Engineer: The target is a lipoate--protein ligase from the TACK group, possibly just one domain of it, and the site spans helices and an adjoining loop. The binder is an antibody Fv.

Target sequence: MGRCLIRREKEVDVIVEVDSGVIKRVLIGGDFFAFPEGRIDELQFRLIGAHVEEVRRIAESVLRNCEIVGVEKSDIIEALEKASSDN

Starting Fv: VH: QVQLVQSGSELKKPGASVRISCKASGYSFTYSSINWVRQAPGQGLEWMGWIKVDTGKPTYAQAFTGRFVFSLDTSVNTAYLQINSLEAGDTAVYYCARSHRFDPFSFFYWGQGTLVTVSS VL: QSALTQPPSASGSPGQSVTISCTGTSSDIGGSDYVSWYQQHPGSAPKLIIYEVDLLDSGVPDRFSGSKSGNTASLTVSGLQAEDEADYYCSSEAGSDTLVFGGGTKLTVL

A model of the two together, with the target as the first chain:
């Protein structure tokens, strides 16, 4: 069974459930906005089924043409990496 | 970790068939495609095509639409390349490589390669 | 599908920069953001170094960089080191869910 870890970095809150290194569920929230709308949902969708080692690779791709207000893209990526490794 | 492990080298005669396996681990197999890439001795990389795991649908590069067959066994997370009616020109290293739904045209993980030698 | 055009060889001295070109058409390089670069040492499987034109894969040194202008993609290796001696292949989406590799460039570090 997977492990869920809640982690907050400033204005970013992530929940990641991992089973044997494979991401089963991810929720990304916080005090920020992302454009175009739906890009954070797409990131969550693309992460499911990936290995935790792929988090940065996937996030860099999905967010590259995304404008984020409130936090930096790097804050989101770092929160995801930390939450994934802290199972 | 994500891994692709291929079956061992093969020595075959012209006219025979060969089947190469590529076993995937460390990720959900369903959300990926397995690509096949050929490299003849001393030559460059040649994309043969892919098979999408969720549908089982192969796509072949035009040069590979005859004697080459991609298939899957999802119960053991394995992709197969079958080469029928082997010719001397089929001597090459055959790689499997994974692409993922986030970037289907980038191959982050490769098998170690399988050498097929076709000799009389 | 024709292979993308790369120079067959390139060279540079340690510490210098070298740029390898990859030229296609509007149907591949010119029409796609799915352009990748692979490094292959003798006896090994290829390793992806650049994806989506200019994104570095994890663990790849930032002295590697990618770019694209029109129908030509470029890989630049700065601060050349001996281990950079390898074959380099570009690839691109080529329409209709297909992919094409370049012909390869042998990079020699002098």
């Amino acid at each position: 069974m997977g492990r869920c870890l809640i982690r907050r970095e400033k204005e970013v809150d992530v929940i990641v459930e991992v089973d044997s290194g494979v991401i089963k569920r991810v929720l990304i929230g916080g005090d920020f906005f992302a454009f175009p709308e739906g890009r954070i949902d797409e990131l969550q969708f693309r992460l499911i089924g990936a290995h935790v080692e792929e988090v940065r690779r996937i996030a860099e791709s999905v967010l590259r043409n995304c404008e984020i207000v409130g936090v930096e893209k790097s804050d989101i990526i770092e929160a995801l990496e930390k939450a994934s490794s802290d199972n | 970790q994500v891994q692709l492990v291929q079956s061992g080298s093969e020595l075959k005669k012209p006219g025979a068939s060969v089947r190469i396996s590529c076993k995937a681990s460390g990720y959900s197999f369903t959300y990926s495609s397995i690509n096949w890439v050929r490299q003849a001795p001393g030559q460059g990389l040649e994309w043969m095509g892919w098979i999408k795991v969720d549908t089982g649908k192969p796509t072949y590069a035009q040069a590979f639409t005859g004697r080459f067959v991609f298939s899957l066994d999802t119960s053991v997370n394995t992709a197969y390349l079958q080469i029928n009616s082997l010719e001397a020109g089929d001597t090459a290293v055959y790689y499997c490589a994974r692409s993922h739904r986030f970037d289907p045209f980038s191959f982050f993980y490769w098998g170690q390669g399988t050498l097929v030698t076709v000799s009389s | 599908q024709s292979a993308l055009t790369q120079p067959p060889s390139a060279s540079g001295s340690p510490g210098q920069s070298v740029t390898i070109s990859c030229t296609g058409t509007s149907s591949d390089i010119g029409g796609s953001d799915y352009v990748s670069w692979y490094q292959q040492h003798p006896g090994s499987a290829p390793k992806l170094i650049i994806y989506e034109v200019d994104l570095l894969d994890s663990g790849v040194p930032d002295r590697f960089s990618g770019s694209k202008s029109g129908n030509t993609a470029s890989l630049t290796v700065s601060g050349l080191q001996a281990e950079d001696e390898a074959d380099y292949y570009c690839s691109s989406e080529a329409g209709s869910d297909t992919l094409v590799f370049g012909g390869g460039t042998k990079l020699t570090v002098l």

How do they meet?

Analyst: All structures and binding outcomes here are computed predictions, not measurements. HC and LC mark the binder's heavy and light chains, each numbered sequentially; unprefixed residues are the target's. The HC N-terminus and CDR-H1 lie along the target loop from Ile48 to His51. CDR-H3 meets the helical residues Arg46, Glu53, Glu54 and Arg57, while acidic side chains in CDR-L2 pair with Arg57 and Arg64.

Engineer: The starting design is our reference until something beats it. What do HC Ser28Phe, HC Tyr109Phe and LC Glu52Asp do in the first round?

Analyst: Predicted binding is greatly reduced, with no reliable pose. HC Ser28 lies against Gly49, HC Tyr109 hydrogen bonds to Arg57, and LC Glu52 reaches Ser61 and Arg64. Added bulk, a missing hydroxyl or a shorter acid could each be responsible.

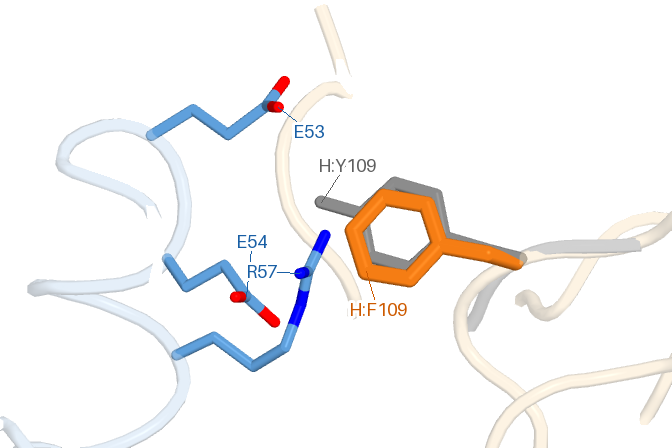
HC Tyr109Phe is overlaid on the earlier pose near Glu53, Glu54 and Arg57, with the old side chain gray, the new orange and target residues blue. Throughout, dashed lines are the polar contacts of just the one model drawn; the text follows the consensus of the predictions, so the two can differ.

Engineer: What about HC Tyr27Lys, HC Arg101Lys and LC Asp54Leu?

Analyst: That variant is far inferior by the score and cannot be placed with confidence. Leucine cannot keep the salt bridge from LC Asp54 to Arg64. The lysines may also disturb HC Arg101's hydrogen bond to the Ile48 backbone and HC Tyr27's light contact with the loop.

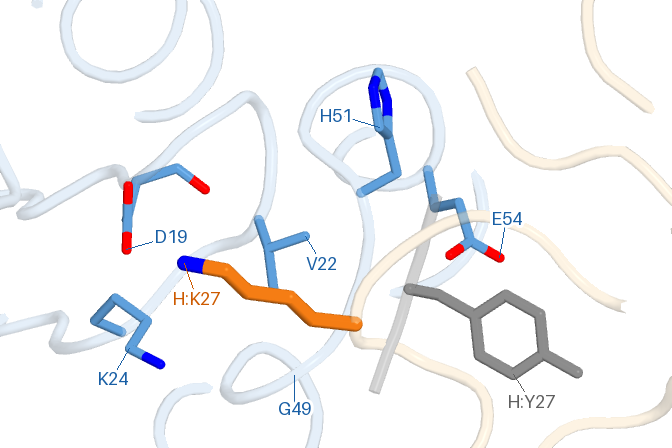
HC Tyr27Lys is overlaid on the earlier pose near Val22, Gly49 and His51.

Engineer: And HC His100Tyr alone?

Analyst: The modelled interface deteriorates sharply. The histidine has no steady contact, whereas tyrosine hydrogen bonds to Glu53 and rests against Glu54. However, HC Gln1 loses its backbone bond to His51, and HC Ser28 lets go of Gly49. Those losses at the loop seem to outweigh the gain.

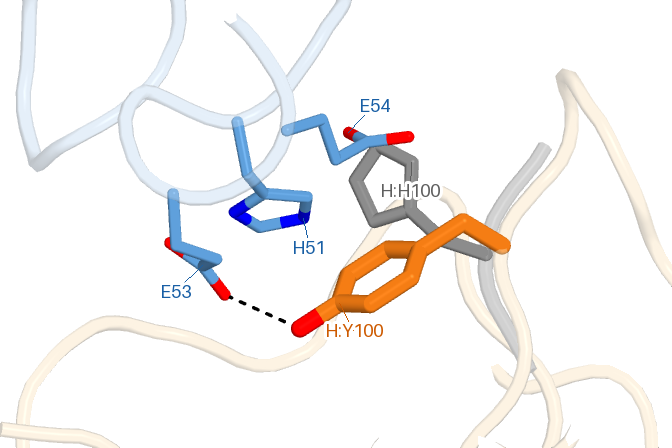
HC His100Tyr appears near His51, Glu53 and Glu54, with the old binder overlaid on the new pose.

Engineer: How do HC Arg101Gln, LC Tyr51Lys and LC Leu55Tyr fare?

Analyst: This is expected to be a much weaker binder, and its placement is uncertain. In the reference, HC Arg101 and LC Tyr51 bond to the backbones of Ile48 and Arg57 respectively, and LC Leu55 touches Ser61 and Arg64. Lysine beside Arg57 may be repelled, though its effect is not isolated.

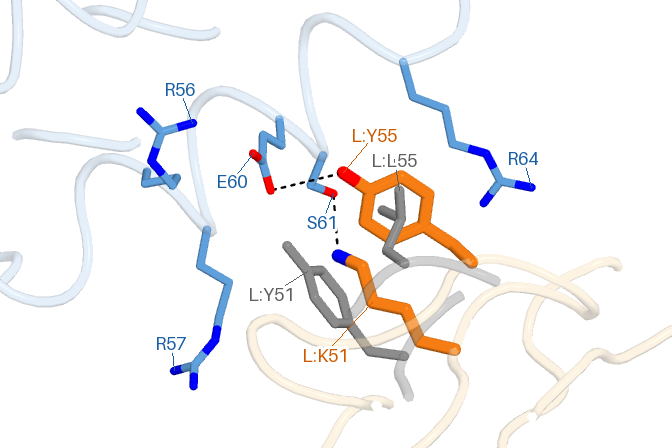
LC Leu55Tyr and LC Tyr51Lys are shown with Arg57, Ser61 and Arg64.

Engineer: What comes of HC Ser32Tyr with HC Phe102Trp?

Analyst: Predicted binding is improved, and this becomes the reference. HC Ser32 has no steady partner, while tyrosine grazes Gly49, Ala50 and Glu54. HC Trp102 keeps the phenylalanine's contact with Arg46 and adds Phe45. Larger rings plausibly cover more surface, but the credit belongs to the pair.

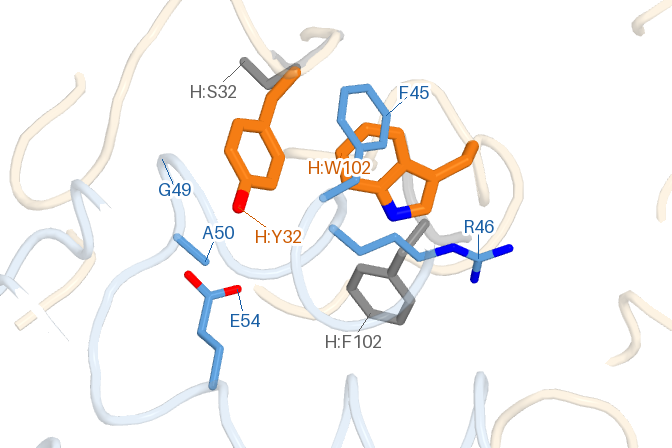
HC Phe102Trp and HC Ser32Tyr appear near Phe45, Arg46, Gly49 and Ala50, with the old binder overlaid on the new pose.

Engineer: From there, what about HC Tyr27Val and HC Trp102Met?

Analyst: The result is far inferior by the score, without a dependable pose. HC Tyr27 skims Val22, Gly49 and His51, and HC Trp102 lies against Phe45 and Arg46. Both replacements remove a flat ring, which may cost packing or loop support.

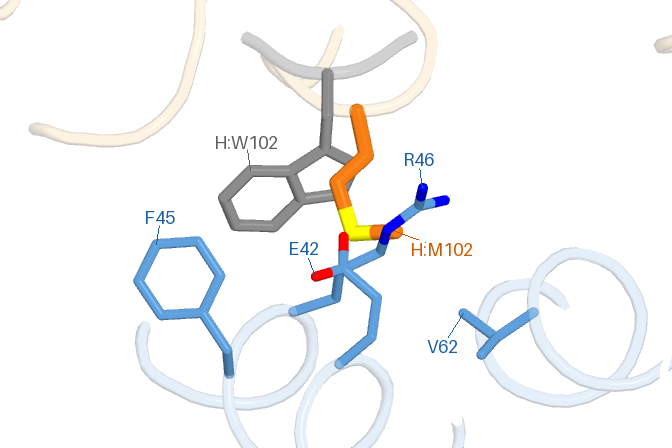
HC Trp102Met is overlaid on the earlier pose beside Phe45 and Arg46.

Engineer: What does HC Gly26Gln do by itself?

Analyst: Predicted binding is greatly reduced. Glycine brushes Val22 and His51, glutamine only His51. HC Trp102 gains contacts with Arg46, Arg57 and Ile58, but the backbone bonds from HC Gln1 to His51 and HC Ser28 to Gly49 disappear again. Glycine's flexibility may let CDR-H1 fit against the target loop.

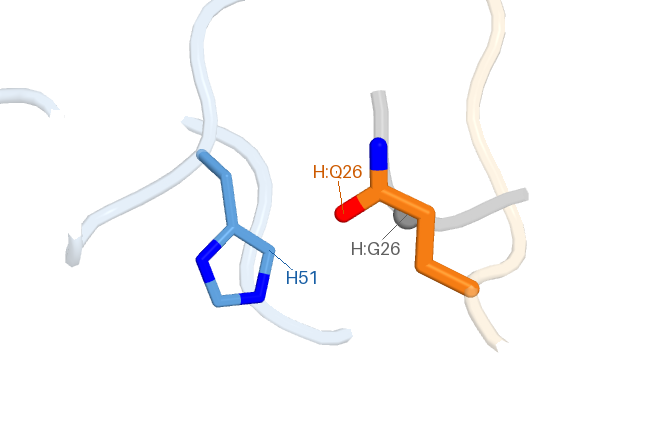
HC Gly26Gln is shown beside His51.

Engineer: And HC Trp102Tyr with HC Phe108Glu?

Analyst: The modelled interface deteriorates. HC Tyr102 keeps Phe45 but loses Arg46. HC Glu108 touches Arg57 as the phenylalanine does, yet forms no salt bridge, so the pair seems to surrender aromatic surface for little return.

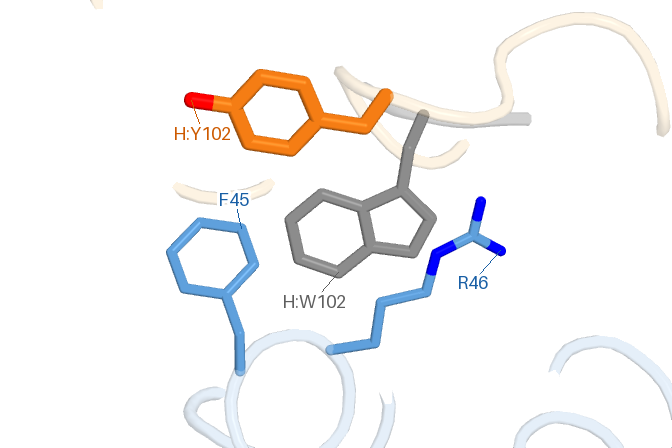
HC Trp102Tyr is shown with Phe45 and Arg46.

Engineer: The next round combines HC Arg101Ser and HC Tyr109Trp. What happens?

Analyst: It is expected to be a much weaker binder. HC Arg101 only grazes Phe45 in this reference, and serine has no steady contact. Tryptophan stays against Arg57 but loses HC Tyr109's hydrogen bonds to Glu53 and Arg57 and its packing with Glu54. That looks the likelier cost, though the replacements are not separated.

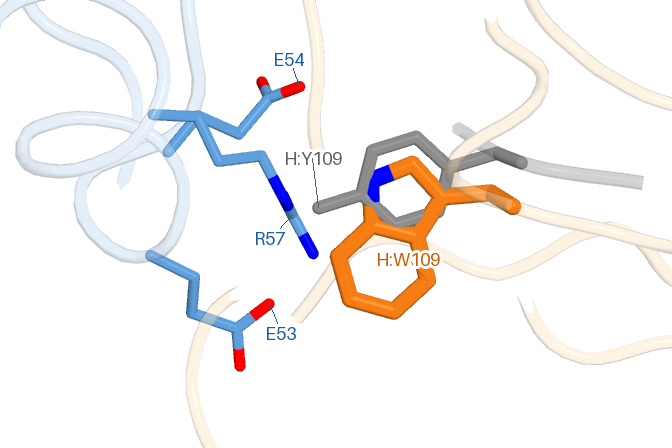
HC Tyr109Trp is shown with Glu53, Glu54 and Arg57.

Engineer: How about HC Ser28Asn and LC Leu55Pro?

Analyst: Predicted binding is sharply reduced, and no trustworthy pose emerges. HC Ser28 pairs backbone to backbone with Gly49, where a larger side chain may fit poorly. Proline could distort CDR-L2, where LC Leu55 rests on Ser61 and Arg64.

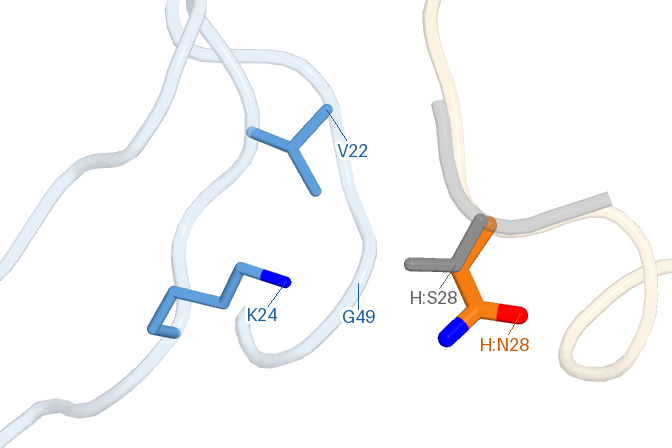
HC Ser28Asn is shown near Val22, Lys24 and Gly49.

Engineer: What follows from HC Tyr27Trp and HC Arg98Gly?

Analyst: The design is far inferior by the score, with its pose unresolved. Glycine removes HC Arg98's salt bridge to Glu54, which may matter more than relieving its closeness to the positive Arg57. Tryptophan might also crowd the loop that HC Tyr27 only brushes.

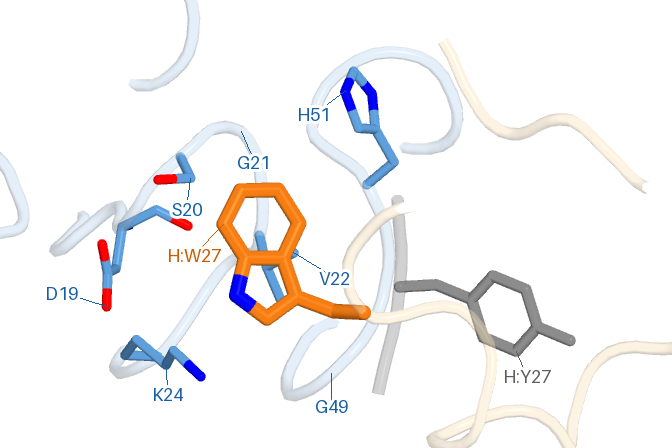
HC Tyr27Trp is overlaid on the earlier pose near Val22, Gly49 and His51.

Engineer: What does HC His100Tyr do on the current reference?

Analyst: The modelled interface improves, making this the new reference. Histidine only grazes Arg46, but tyrosine hydrogen bonds to Glu54 and Arg57 and packs against both and Ile58. HC Tyr32 also settles onto Gly49, bonding to the backbones of Gly49 and Ala50. The earlier attempt lacks HC Tyr32 and HC Trp102, so one or both apparently let this ring fit without sacrificing the loop contacts.

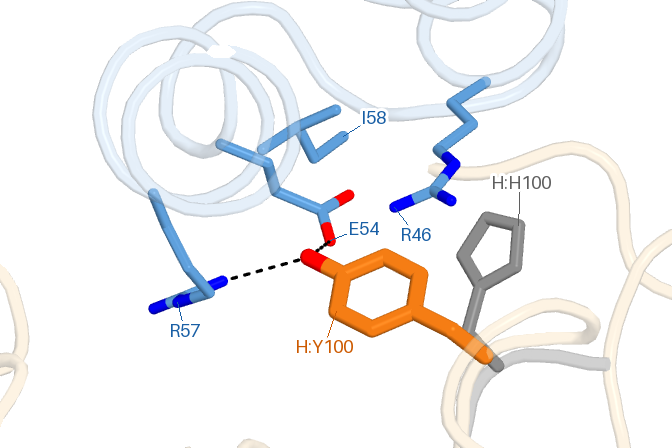
HC His100Tyr is shown with Arg46, Glu54, Arg57 and Ile58.

Engineer: And HC Tyr31Ser with HC Arg101Asn?

Analyst: Predicted binding is essentially unchanged, so the reference stays. HC Tyr31 packs against Ile48 and Gly49, and HC Arg101 against Phe45, while neither smaller residue holds a steady contact. Those interactions appear dispensable in this background.

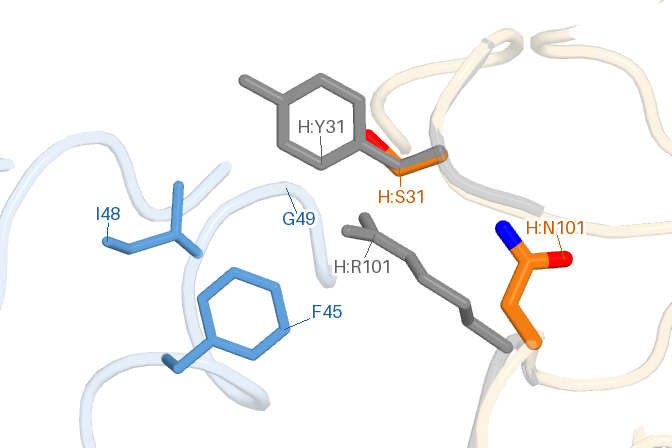
HC Tyr31Ser and HC Arg101Asn are shown with Phe45, Ile48 and Gly49.

Engineer: What about HC Phe108Trp and LC Leu55Trp?

Analyst: This is expected to be a weaker binder. The tryptophans keep their predecessors' partners, Arg57 and Arg64 respectively. HC Val2 gains contact with Glu54, but LC Tyr51 loses its bond to the Arg57 backbone and HC Tyr109 its packing with Glu53. The extra bulk may displace neighbours.

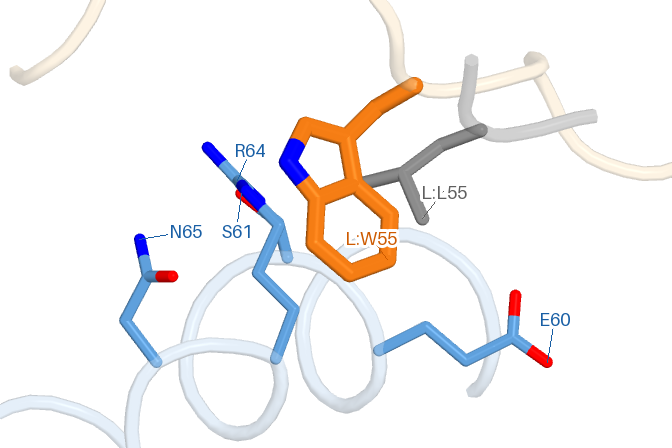
LC Leu55Trp is shown near Glu60, Ser61 and Arg64.

Engineer: How do HC Tyr27Phe and LC Asp57Glu compare?

Analyst: They are about level by the score and are not carried forward. Phenylalanine still skims Val22 and Gly49, though not His51, and glutamate preserves the salt bridge to Arg57. Keeping the ring and the charge seems sufficient.

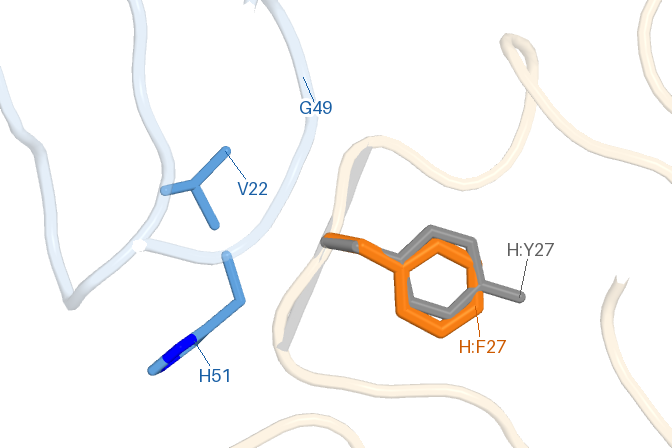
HC Tyr27Phe is shown with Val22, Gly49 and His51.

Engineer: What does HC Tyr100Ile do alone?

Analyst: The modelled interface deteriorates greatly. Isoleucine still touches Arg57 and Ile58 but cannot make tyrosine's hydrogen bonds to Glu54 and Arg57. HC Tyr32 also loses its hold on Gly49 and Ala50, although HC Arg101 regains the Ile48 backbone. This suggests that the tyrosines support each other and that hydrophobic contact alone is insufficient.

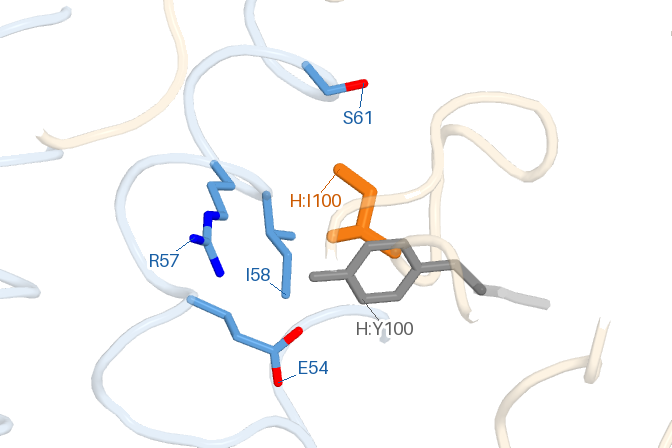
HC Tyr100Ile is shown with Glu54, Arg57 and Ile58.

Engineer: And HC Tyr31Phe with HC Phe108Gln?

Analyst: Predicted binding is greatly reduced, leaving no reliable pose. HC Tyr31's contacts with Ile48 and Gly49 already look dispensable, so suspicion falls on losing the HC Phe108 ring against Arg57. That remains an inference.

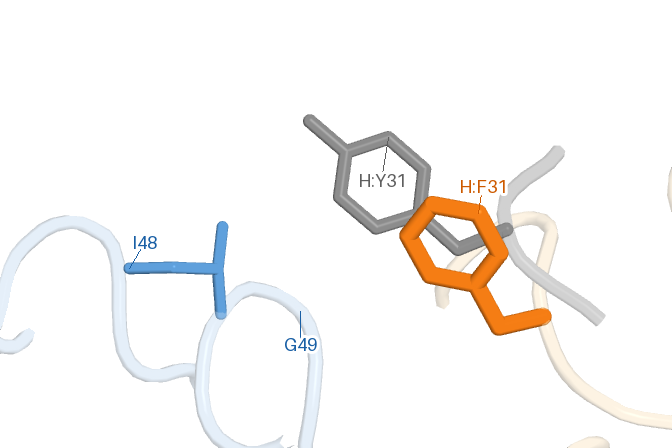
HC Tyr31Phe is shown beside Ile48 and Gly49.

Engineer: What happens with HC Ser33Tyr, HC Phe105Tyr and LC Ser58Asn?

Analyst: The variant is superior by the score and becomes the reference. LC Ser58 merely brushes Arg56 and Arg57, whereas asparagine hydrogen bonds to Arg56 and the Glu53 backbone. Its longer amide, both donor and acceptor, plausibly suits that spot. Neither HC position has steady target contact before or after, so contacts cannot explain any contribution from them.

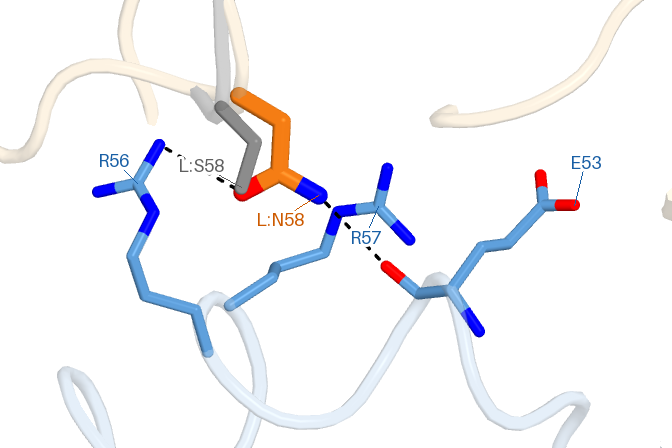
LC Ser58Asn is shown with Glu53, Arg56 and Arg57.

Engineer: Which design is best overall?

Analyst: This last one, carrying HC Ser32Tyr, HC Ser33Tyr, HC His100Tyr, HC Phe102Trp, HC Phe105Tyr and LC Ser58Asn. It is expected to be a much stronger binder than the start, and its interface is predicted with confidence.

Final Fv: VH: QVQLVQSGSELKKPGASVRISCKASGYSFTYYYINWVRQAPGQGLEWMGWIKVDTGKPTYAQAFTGRFVFSLDTSVNTAYLQINSLEAGDTAVYYCARSYRWDPYSFFYWGQGTLVTVSS VL: QSALTQPPSASGSPGQSVTISCTGTSSDIGGSDYVSWYQQHPGSAPKLIIYEVDLLDNGVPDRFSGSKSGNTASLTVSGLQAEDEADYYCSSEAGSDTLVFGGGTKLTVL

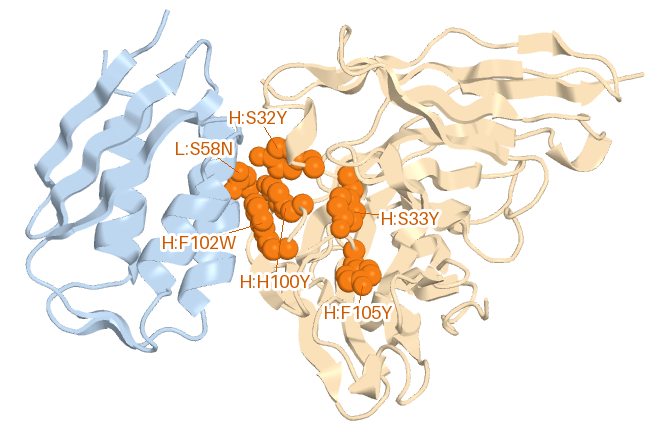
The whole final complex shows the target in pale blue, the binder in pale orange and side chains differing from the start as orange spheres.

Engineer: So what does this target want from a binder?

Analyst: The predictions favor aromatic rings around Arg57, from HC Tyr100, HC Phe108, HC Tyr109 and LC Tyr51, with the tyrosines also hydrogen bonding to the helix. Complementary charges surround them: HC Arg98 for Glu54, LC Glu52 and LC Asp54 for Arg64, and either acid at LC position 57 for Arg57. HC Trp102 offers a broad ring to Arg46 and Ile58, and LC Asn58 an amide to Arg56.

Along the target loop, they favor backbone bonds from HC Gln1 and HC Ser28, glycine at HC position 26, and HC Tyr32 reaching Gly49 and Ala50. HC Tyr100 helps only in the background containing HC Tyr32 and HC Trp102, after which HC positions 31 and 101 tolerate small polar residues.

They disfavor gaining contacts at the loop's expense. Combined replacements also caution, less directly, against removing rings or salt bridges, or forcing tryptophan into HC positions 108 and 109 or LC position 55.